The target is an Apea-like HEPN domain-containing protein from Bacteroides, and the sequence used here may represent just one domain of it. Its binding site is almost entirely helical, mixing charged and polar side chains with patches of nonpolar surface. The binder is a nanobody of 121 residues, numbered sequentially along the chain rather than by an antibody scheme. All structures and effects described here come from computational prediction, and none has been measured.

Target sequence: MCNTMQWINRKFSANLTAEAYNILADFLLLWNLFEDRLFENNFTIEKAEHYVNDYIGRFNPDVCNRVFKYFKKRYTDIELGTVSYPLLFEKLNFRANDRKGFVQNMLATESPSLGNKILASIIIIFRYRNNLFHGLKDVTQINDQQSNFVTANKMLRMFIETNIP

Starting nanobody: EVQLVESGGGTVQPGGSLRLSCEVSGTFFVILEAGWDRQAPGKQRELVATIRDTGKTKYADSVKGRFAISRDKDKNTVYLEMNNLKPEDTAVYYCDVEWANYVTGLWATSWGQGTQVTVSS

Predicted structure:
Amino acid sequence: MCNTMQWINRKFSANLTAEAYNILADFLLLWNLFEDRLFENNFTIEKAEHYVNDYIGRFNPDVCNRVFKYFKKRYTDIELGTVSYPLLFEKLNFRANDRKGFVQNMLATESPSLGNKILASIIIIFRYRNNLFHGLKDVTQINDQQSNFVTANKMLRMFIETNIP
Amino acid sequence: EVQLVESGGGTVQPGGSLRLSCEVSGTFFVILEAGWDRQAPGKQRELVATIRDTGKTKYADSVKGRFAISRDKDKNTVYLEMNNLKPEDTAVYYCDVEWANYVTGLWATSWGQGTQVTVSS
Repeated sequence: MCNTMQWINRKFSANLTAEAYNILADFLLLWNLFEDRLFENNFTIEKAEHYVNDYIGRFNPDVCNRVFKYFKKRYTDIELGTVSYPLLFEKLNFRANDRKGFVQNMLATESPSLGNKILASIIIIFRYRNNLFHGLKDVTQINDQQSNFVTANKMLRMFIETNIP
Repeated sequence: EVQLVESGGGTVQPGGSLRLSCEVSGTFFVILEAGWDRQAPGKQRELVATIRDTGKTKYADSVKGRFAISRDKDKNTVYLEMNNLKPEDTAVYYCDVEWANYVTGLWATSWGQGTQVTVSS
């Protein structure tokens, strides 16, 4: 009997690992729970901003700081005190209303507030979800994205935990 | 938890080359960032090179153009190619790895026990 990962690999001549497959499956489930439980299946950046402001005391700062540091390292280059944004940042495919400038500014800021770190991070994760579901990311080539989705999953779990009584 | 096994150290004459390896093993983990530090006798530990999950590298000024860091994602192994070695490169070299367990969500940094590199005539 052929499991889904094996079927995908054979059908599309892909090389998904069990690690990448499981990490991506977790992301899909965690995004679904996150959006359902916190945002009534209608995530918006504005709703996320209000949620973070209202529940800031429930967030674990150590987790939030580590997630933000991961994205800062991934999406900025610092050379001679100058911050630039590598092509990986453009692959997030920000739309006009996705607050690209806010995310760029927070990634370049030396010490953003905790709330701004959280908001910038969840906006990036929202871009991961949109790119995956809107055909801008090929699921058969996800092996090199494991760190992105491990990081996203850590943040999504924490968001969900803030909403548990 | 992950385990790191360093190898490839040894004694070489000035101008020689060595390749250090750091094999990372364990269950349910991904590597977020890896690197090499070194510590010469009586000196502070210093960063030598890092490689991000994107493949982007950084080097200490003292080794730029002579050392190259790389990784083999299929083998979970991090390499440091050291060329044109100088006596001042003599040190214990440590592999360090920032990793995450994707089942438990644990994030940690691990480092090896070190491998000796000696450059002498």

The first variant is Tyr102Gln, in the nanobody's CDR3, where the tyrosine lies against Glu19 and Ile23 of the target. Binding after this change is predicted to be far weaker than for the starting design. The complex no longer has a reliable modelled arrangement, so the glutamine's contacts cannot be read. A flexible amide is probably a poor substitute for a broad ring over the nonpolar Ile23.

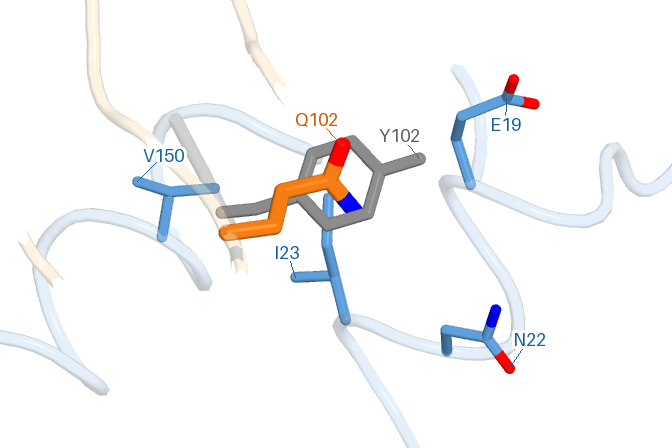
Tyr102Gln near target Glu19, Asn22, Ile23 and Val150, with the old side chain gray, the new one orange and target residues blue. The close-ups each come from a single predicted structure, whose polar contacts are dashed; a bond that most other predictions lack is treated as absent in the text.

Phe29Asn changes a CDR1 residue that has no persistent contact with the target. The prediction marks this variant as much looser than the working design, still the starting sequence, and offers no dependable placement for it. Contacts do not explain the loss, although the phenylalanine may support the shape of its loop.

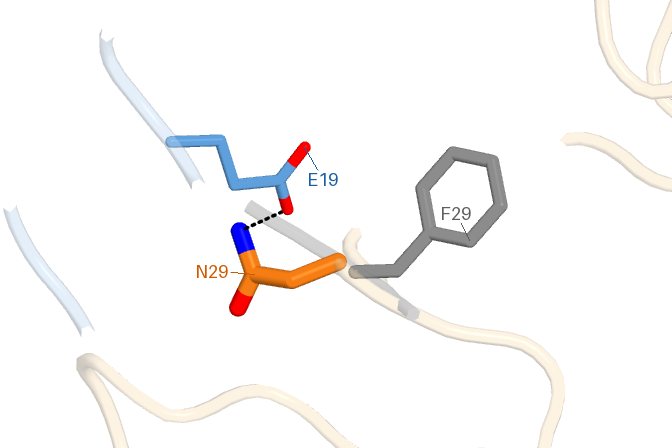
Phe29Asn, shown with target Glu19.

Gly105Leu adds a side chain in CDR3, where the glycine offers only a backbone hydrogen bond to the target's Lys154. The binder with leucine is predicted to outbind the working design, and takes its place. The hydrogen bond survives, and the leucine rests on target Asn153, Lys154 and Arg157. The backbone of the binder's Thr104 also gains a hydrogen bond to Arg157, while its Thr54 loses contact with target Arg74. Lysine and arginine have long hydrocarbon stems beneath their charges, and covering these is a likely source of the gain.

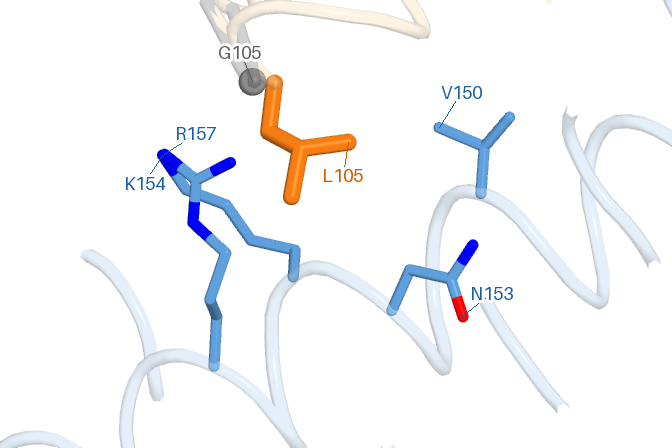
Gly105Leu among target Val150, Asn153, Lys154 and Arg157.

Leu105Ala shortens that side chain, which spans target Asn153, Lys154 and Arg157, to a methyl group. Predicted binding is weaker, and leucine stays. Alanine keeps the backbone bond to Lys154 but packs only against Arg157, which suggests that the position rewards enough reach to cover all three residues.

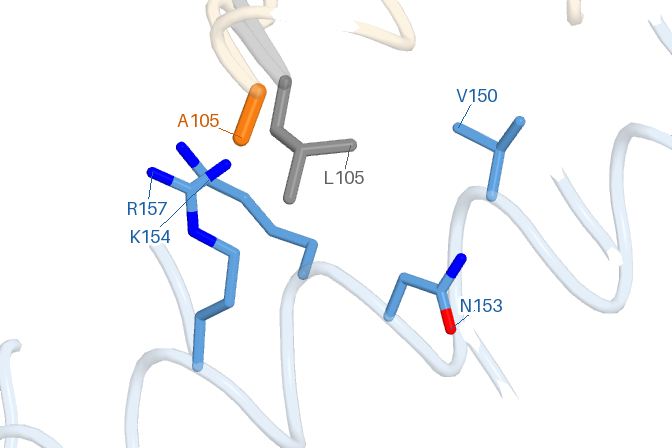
Leu105Ala beside target Val150, Asn153, Lys154 and Arg157.

In CDR2, Lys56Arg replaces a lysine that forms a salt bridge with the target's Asp77. The variant is expected to be indistinguishable from the working design, which keeps its lysine. Arginine preserves the bridge and adds a hydrogen bond to the backbone of target Lys73, while the binder's Arg52 stops packing on that same residue. The gain and loss may cancel.

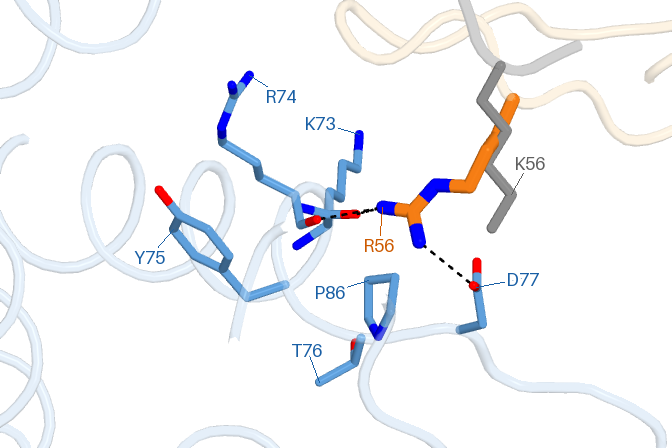
Lys56Arg near target Lys73, Arg74, Thr76 and Asp77.

Glu98Trp alters a CDR3 glutamate that, in the working design, pairs with the target's Arg66. The binder with tryptophan underperforms in the prediction and is set aside. Its ring only grazes target Tyr70 and Lys73, so a salt bridge appears to have been exchanged for very little buried surface.

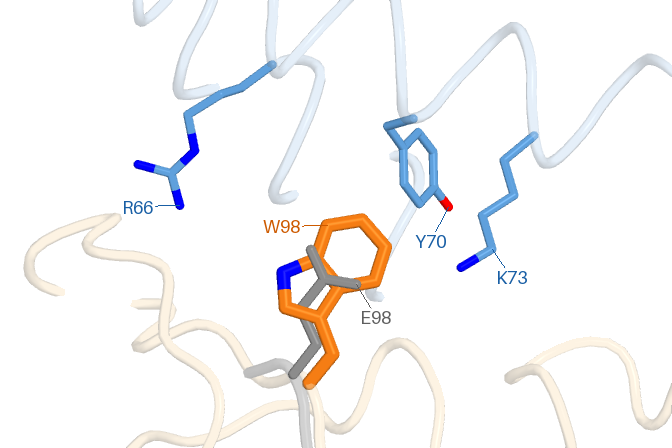
Glu98Trp with target Arg66, Tyr70 and Lys73.

Trp107Val changes a CDR3 residue that lies across target Arg66, Val67, Thr151 and Lys154. Computed binding is far weaker, and the variant has no well-defined position on the target. Valine is also hydrophobic, but it is presumably too small to bridge these two separate stretches of helix as the indole ring does.

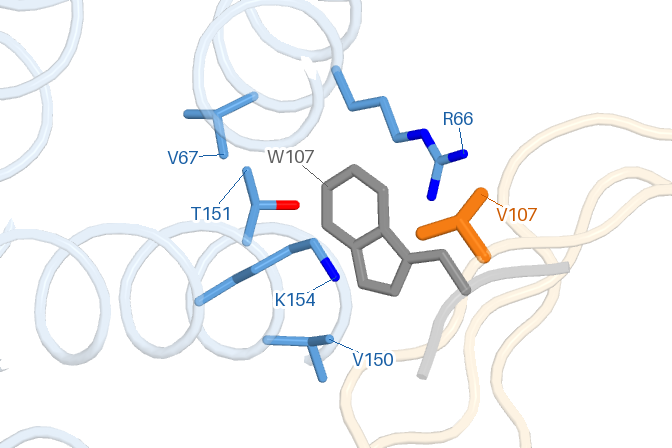
Trp107Val among target Arg66, Val67, Val150, Thr151 and Lys154.

Val30Ile adds one carbon to a CDR1 residue that sits on the target's Gln146 and Val150. The model rates it about as tight as the working design, and valine is retained. Isoleucine keeps both contacts and also reaches target Ser147, apparently too small an addition to matter.

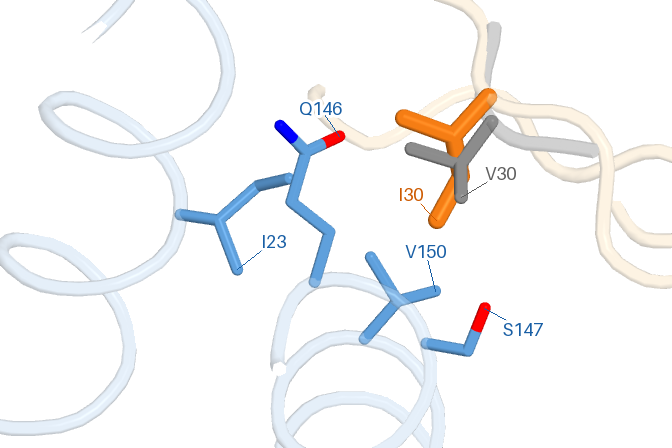
Val30Ile near target Ile23, Gln146, Ser147 and Val150.

Val30Tyr puts an aromatic ring in place of the same valine, against target Gln146 and Val150. The binder with tyrosine is predicted to fall far short of the working design. No trustworthy complex emerges to show why, but the tolerance of isoleucine suggests a space that fits a compact aliphatic group and is crowded by a ring.

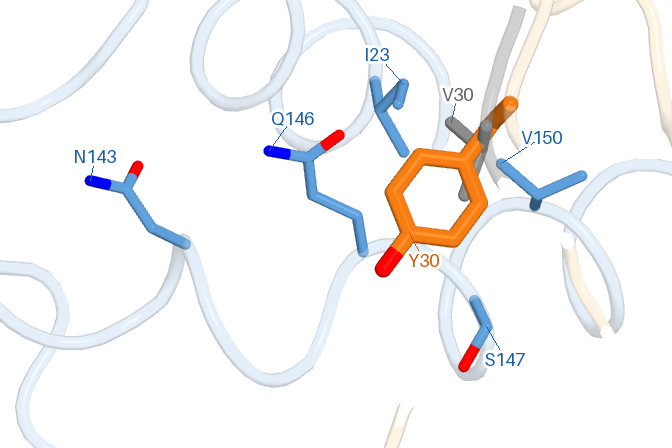
Val30Tyr near target Ile23, Asn143, Gln146, Ser147 and Val150.

Leu106Glu introduces a charge at a CDR3 position with no lasting target contact. Binding after this change is predicted to be stronger, and the variant becomes the working design, now carrying Gly105Leu+Leu106Glu. The glutamate makes no lasting contact either, so the interface gives no direct explanation. An effect on loop shape, or a long-range attraction to the site's basic residues, is possible but unproven.

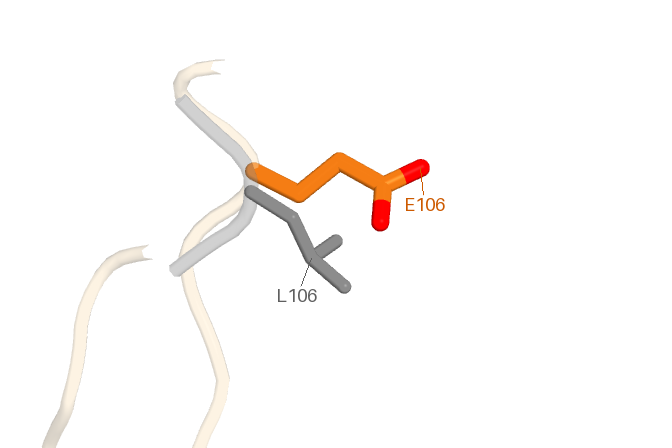
Leu106Glu, with no target residue close enough to be drawn.

Lys56Arg now returns on this newer background, where the lysine still pairs with target Asp77. It again emerges as indistinguishable in predicted binding and is not carried forward. Arginine simply makes the same salt bridge, which suggests that either positive side chain serves.

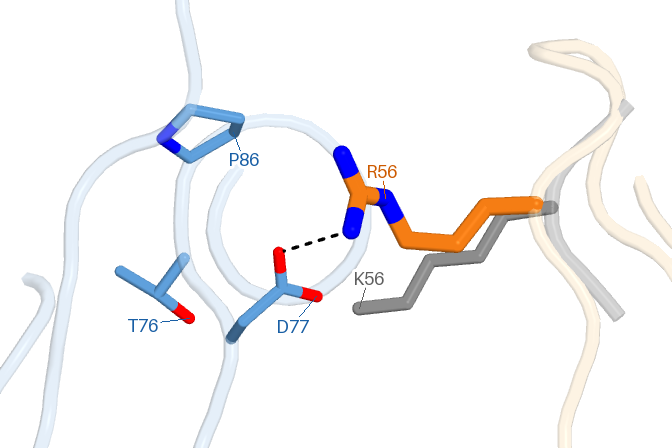
Lys56Arg with target Thr76, Asp77 and Pro86.

Thr54Asp changes a CDR2 threonine that, in the current model, rests on target Arg74 and Leu88. The binder with aspartate is predicted to match the working design, so threonine stays. The aspartate makes only glancing contact with either residue, and the binder's neighboring Asp53 loses its hydrogen bond to target Tyr70 and its salt bridge to Arg74. The contacts do not explain why these losses carry no evident cost.

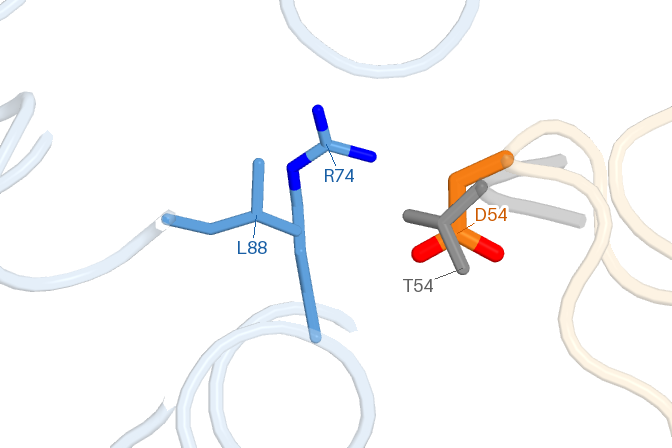
Thr54Asp beside target Arg74 and Leu88.

Leu105Met places a more flexible nonpolar chain where leucine covers target Asn153, Lys154 and Arg157. Expected binding is about the same, and leucine is kept. Methionine reproduces all three contacts and the backbone bond to Lys154, although the bond from the binder's Thr104 to Arg157 disappears. Nonpolar coverage seems to count for more here than exact shape.

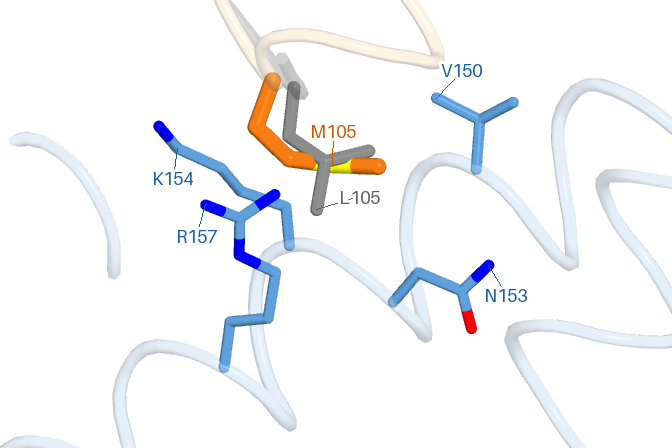
Leu105Met among target Val150, Asn153, Lys154 and Arg157.

Leu32Phe enlarges a CDR1 residue whose only packing partner is the target's Ser147. The prediction marks this variant as tighter than the working design, and the change joins the two already adopted. The ring keeps Ser147 and extends to target Tyr70 and Val150. It probably fills space that leucine leaves open, between an aromatic and an aliphatic neighbor that both suit it.

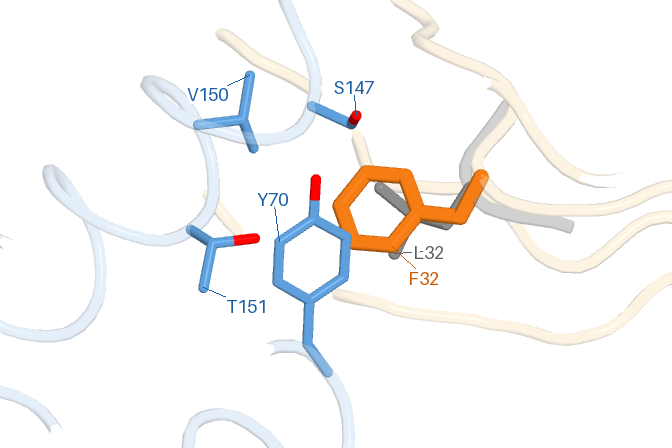
Leu32Phe among target Tyr70, Ser147, Val150 and Thr151.

Leu105Glu brings a negative charge to the position where leucine lies over target Asn153, Lys154 and Arg157. The binder with glutamate is predicted to underperform the working design and is dropped. It forms salt bridges with both Lys154 and Arg157 and keeps the backbone bond, but packs only on Arg157. Elsewhere, the binder's Thr104 loses its bond to Arg157 and its Trp107 loses contact with target Val67. Since methionine gives up the Thr104 bond without evident cost, reduced packing is the likelier cause. Exposed salt bridges compete with water and often repay less than nonpolar burial.

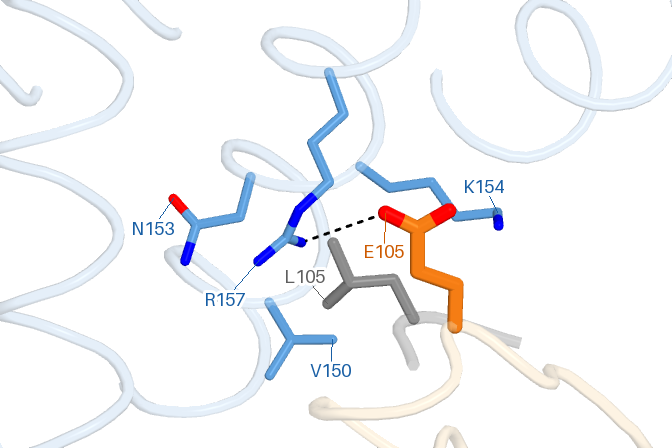
Leu105Glu beside target Val150, Asn153, Lys154 and Arg157.

Arg52Asn changes a CDR2 arginine that packs on the target's Lys73 and hydrogen bonds to its backbone, while holding two positive charges close together. Modelled binding after the change is about the same, and arginine remains. Asparagine has no persistent target contact, so relief from repulsion may offset the lost interactions.

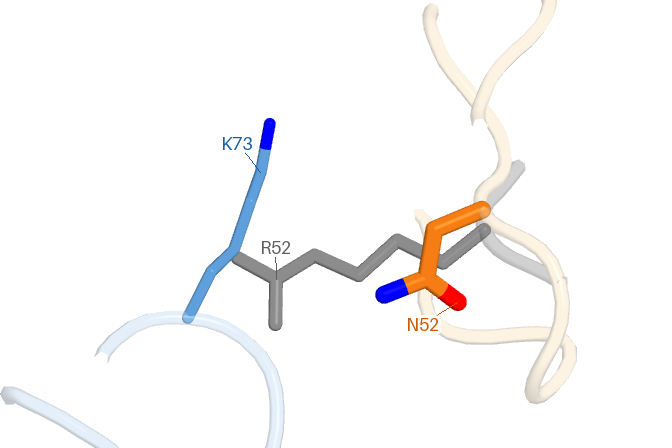
Arg52Asn with target Lys73.

The best design overall carries Leu32Phe+Gly105Leu+Leu106Glu. It is predicted to bind far better than the starting nanobody, though confidence in its modelled interface is only moderate.

Final nanobody: EVQLVESGGGTVQPGGSLRLSCEVSGTFFVIFEAGWDRQAPGKQRELVATIRDTGKTKYADSVKGRFAISRDKDKNTVYLEMNNLKPEDTAVYYCDVEWANYVTLEWATSWGQGTQVTVSS

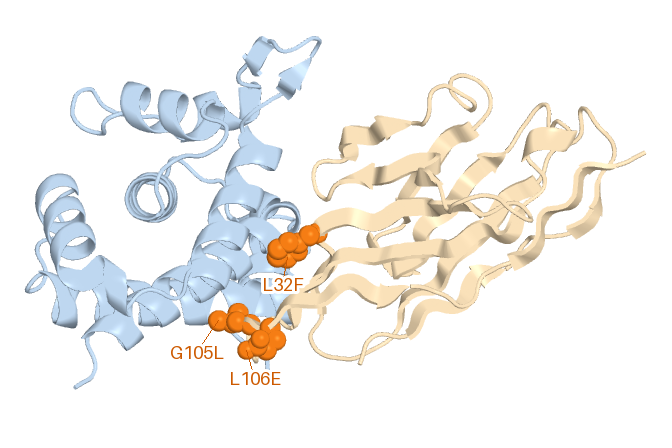
The final complex, with the target pale blue, the binder pale orange and the side chains that differ from the start as orange spheres.

The predictions favor a binder that covers this helical surface with well-sized aromatic and aliphatic groups. In CDR3, they favor tyrosine at 102 over target Glu19 and Ile23, tryptophan at 107 across Arg66, Val67 and Lys154, and leucine or methionine at 105 along Asn153, Lys154 and Arg157. In CDR1, they favor phenylalanine at 32 against target Tyr70, Ser147 and Val150, with valine or isoleucine at 30. Phenylalanine at 29 and glutamate at 106 are also preferred, for reasons the contacts do not reveal.

Charged residues complete the modelled interface. Lysine or arginine at binder position 56 pairs with target Asp77, and glutamate at 98 fares better than tryptophan near Arg66. The binder's Glu33, Asp53 and framework Lys73 pair with target Lys73, Arg74 and Asp144 respectively, though none is changed directly, and positions 52 and 54 tolerate the substitutions tried. The predictions argue against replacing the rings at 29, 102 and 107 with smaller groups, putting a ring as large as tyrosine at 30, and shrinking the side chain at 105 or trading its nonpolar cover for a negative charge.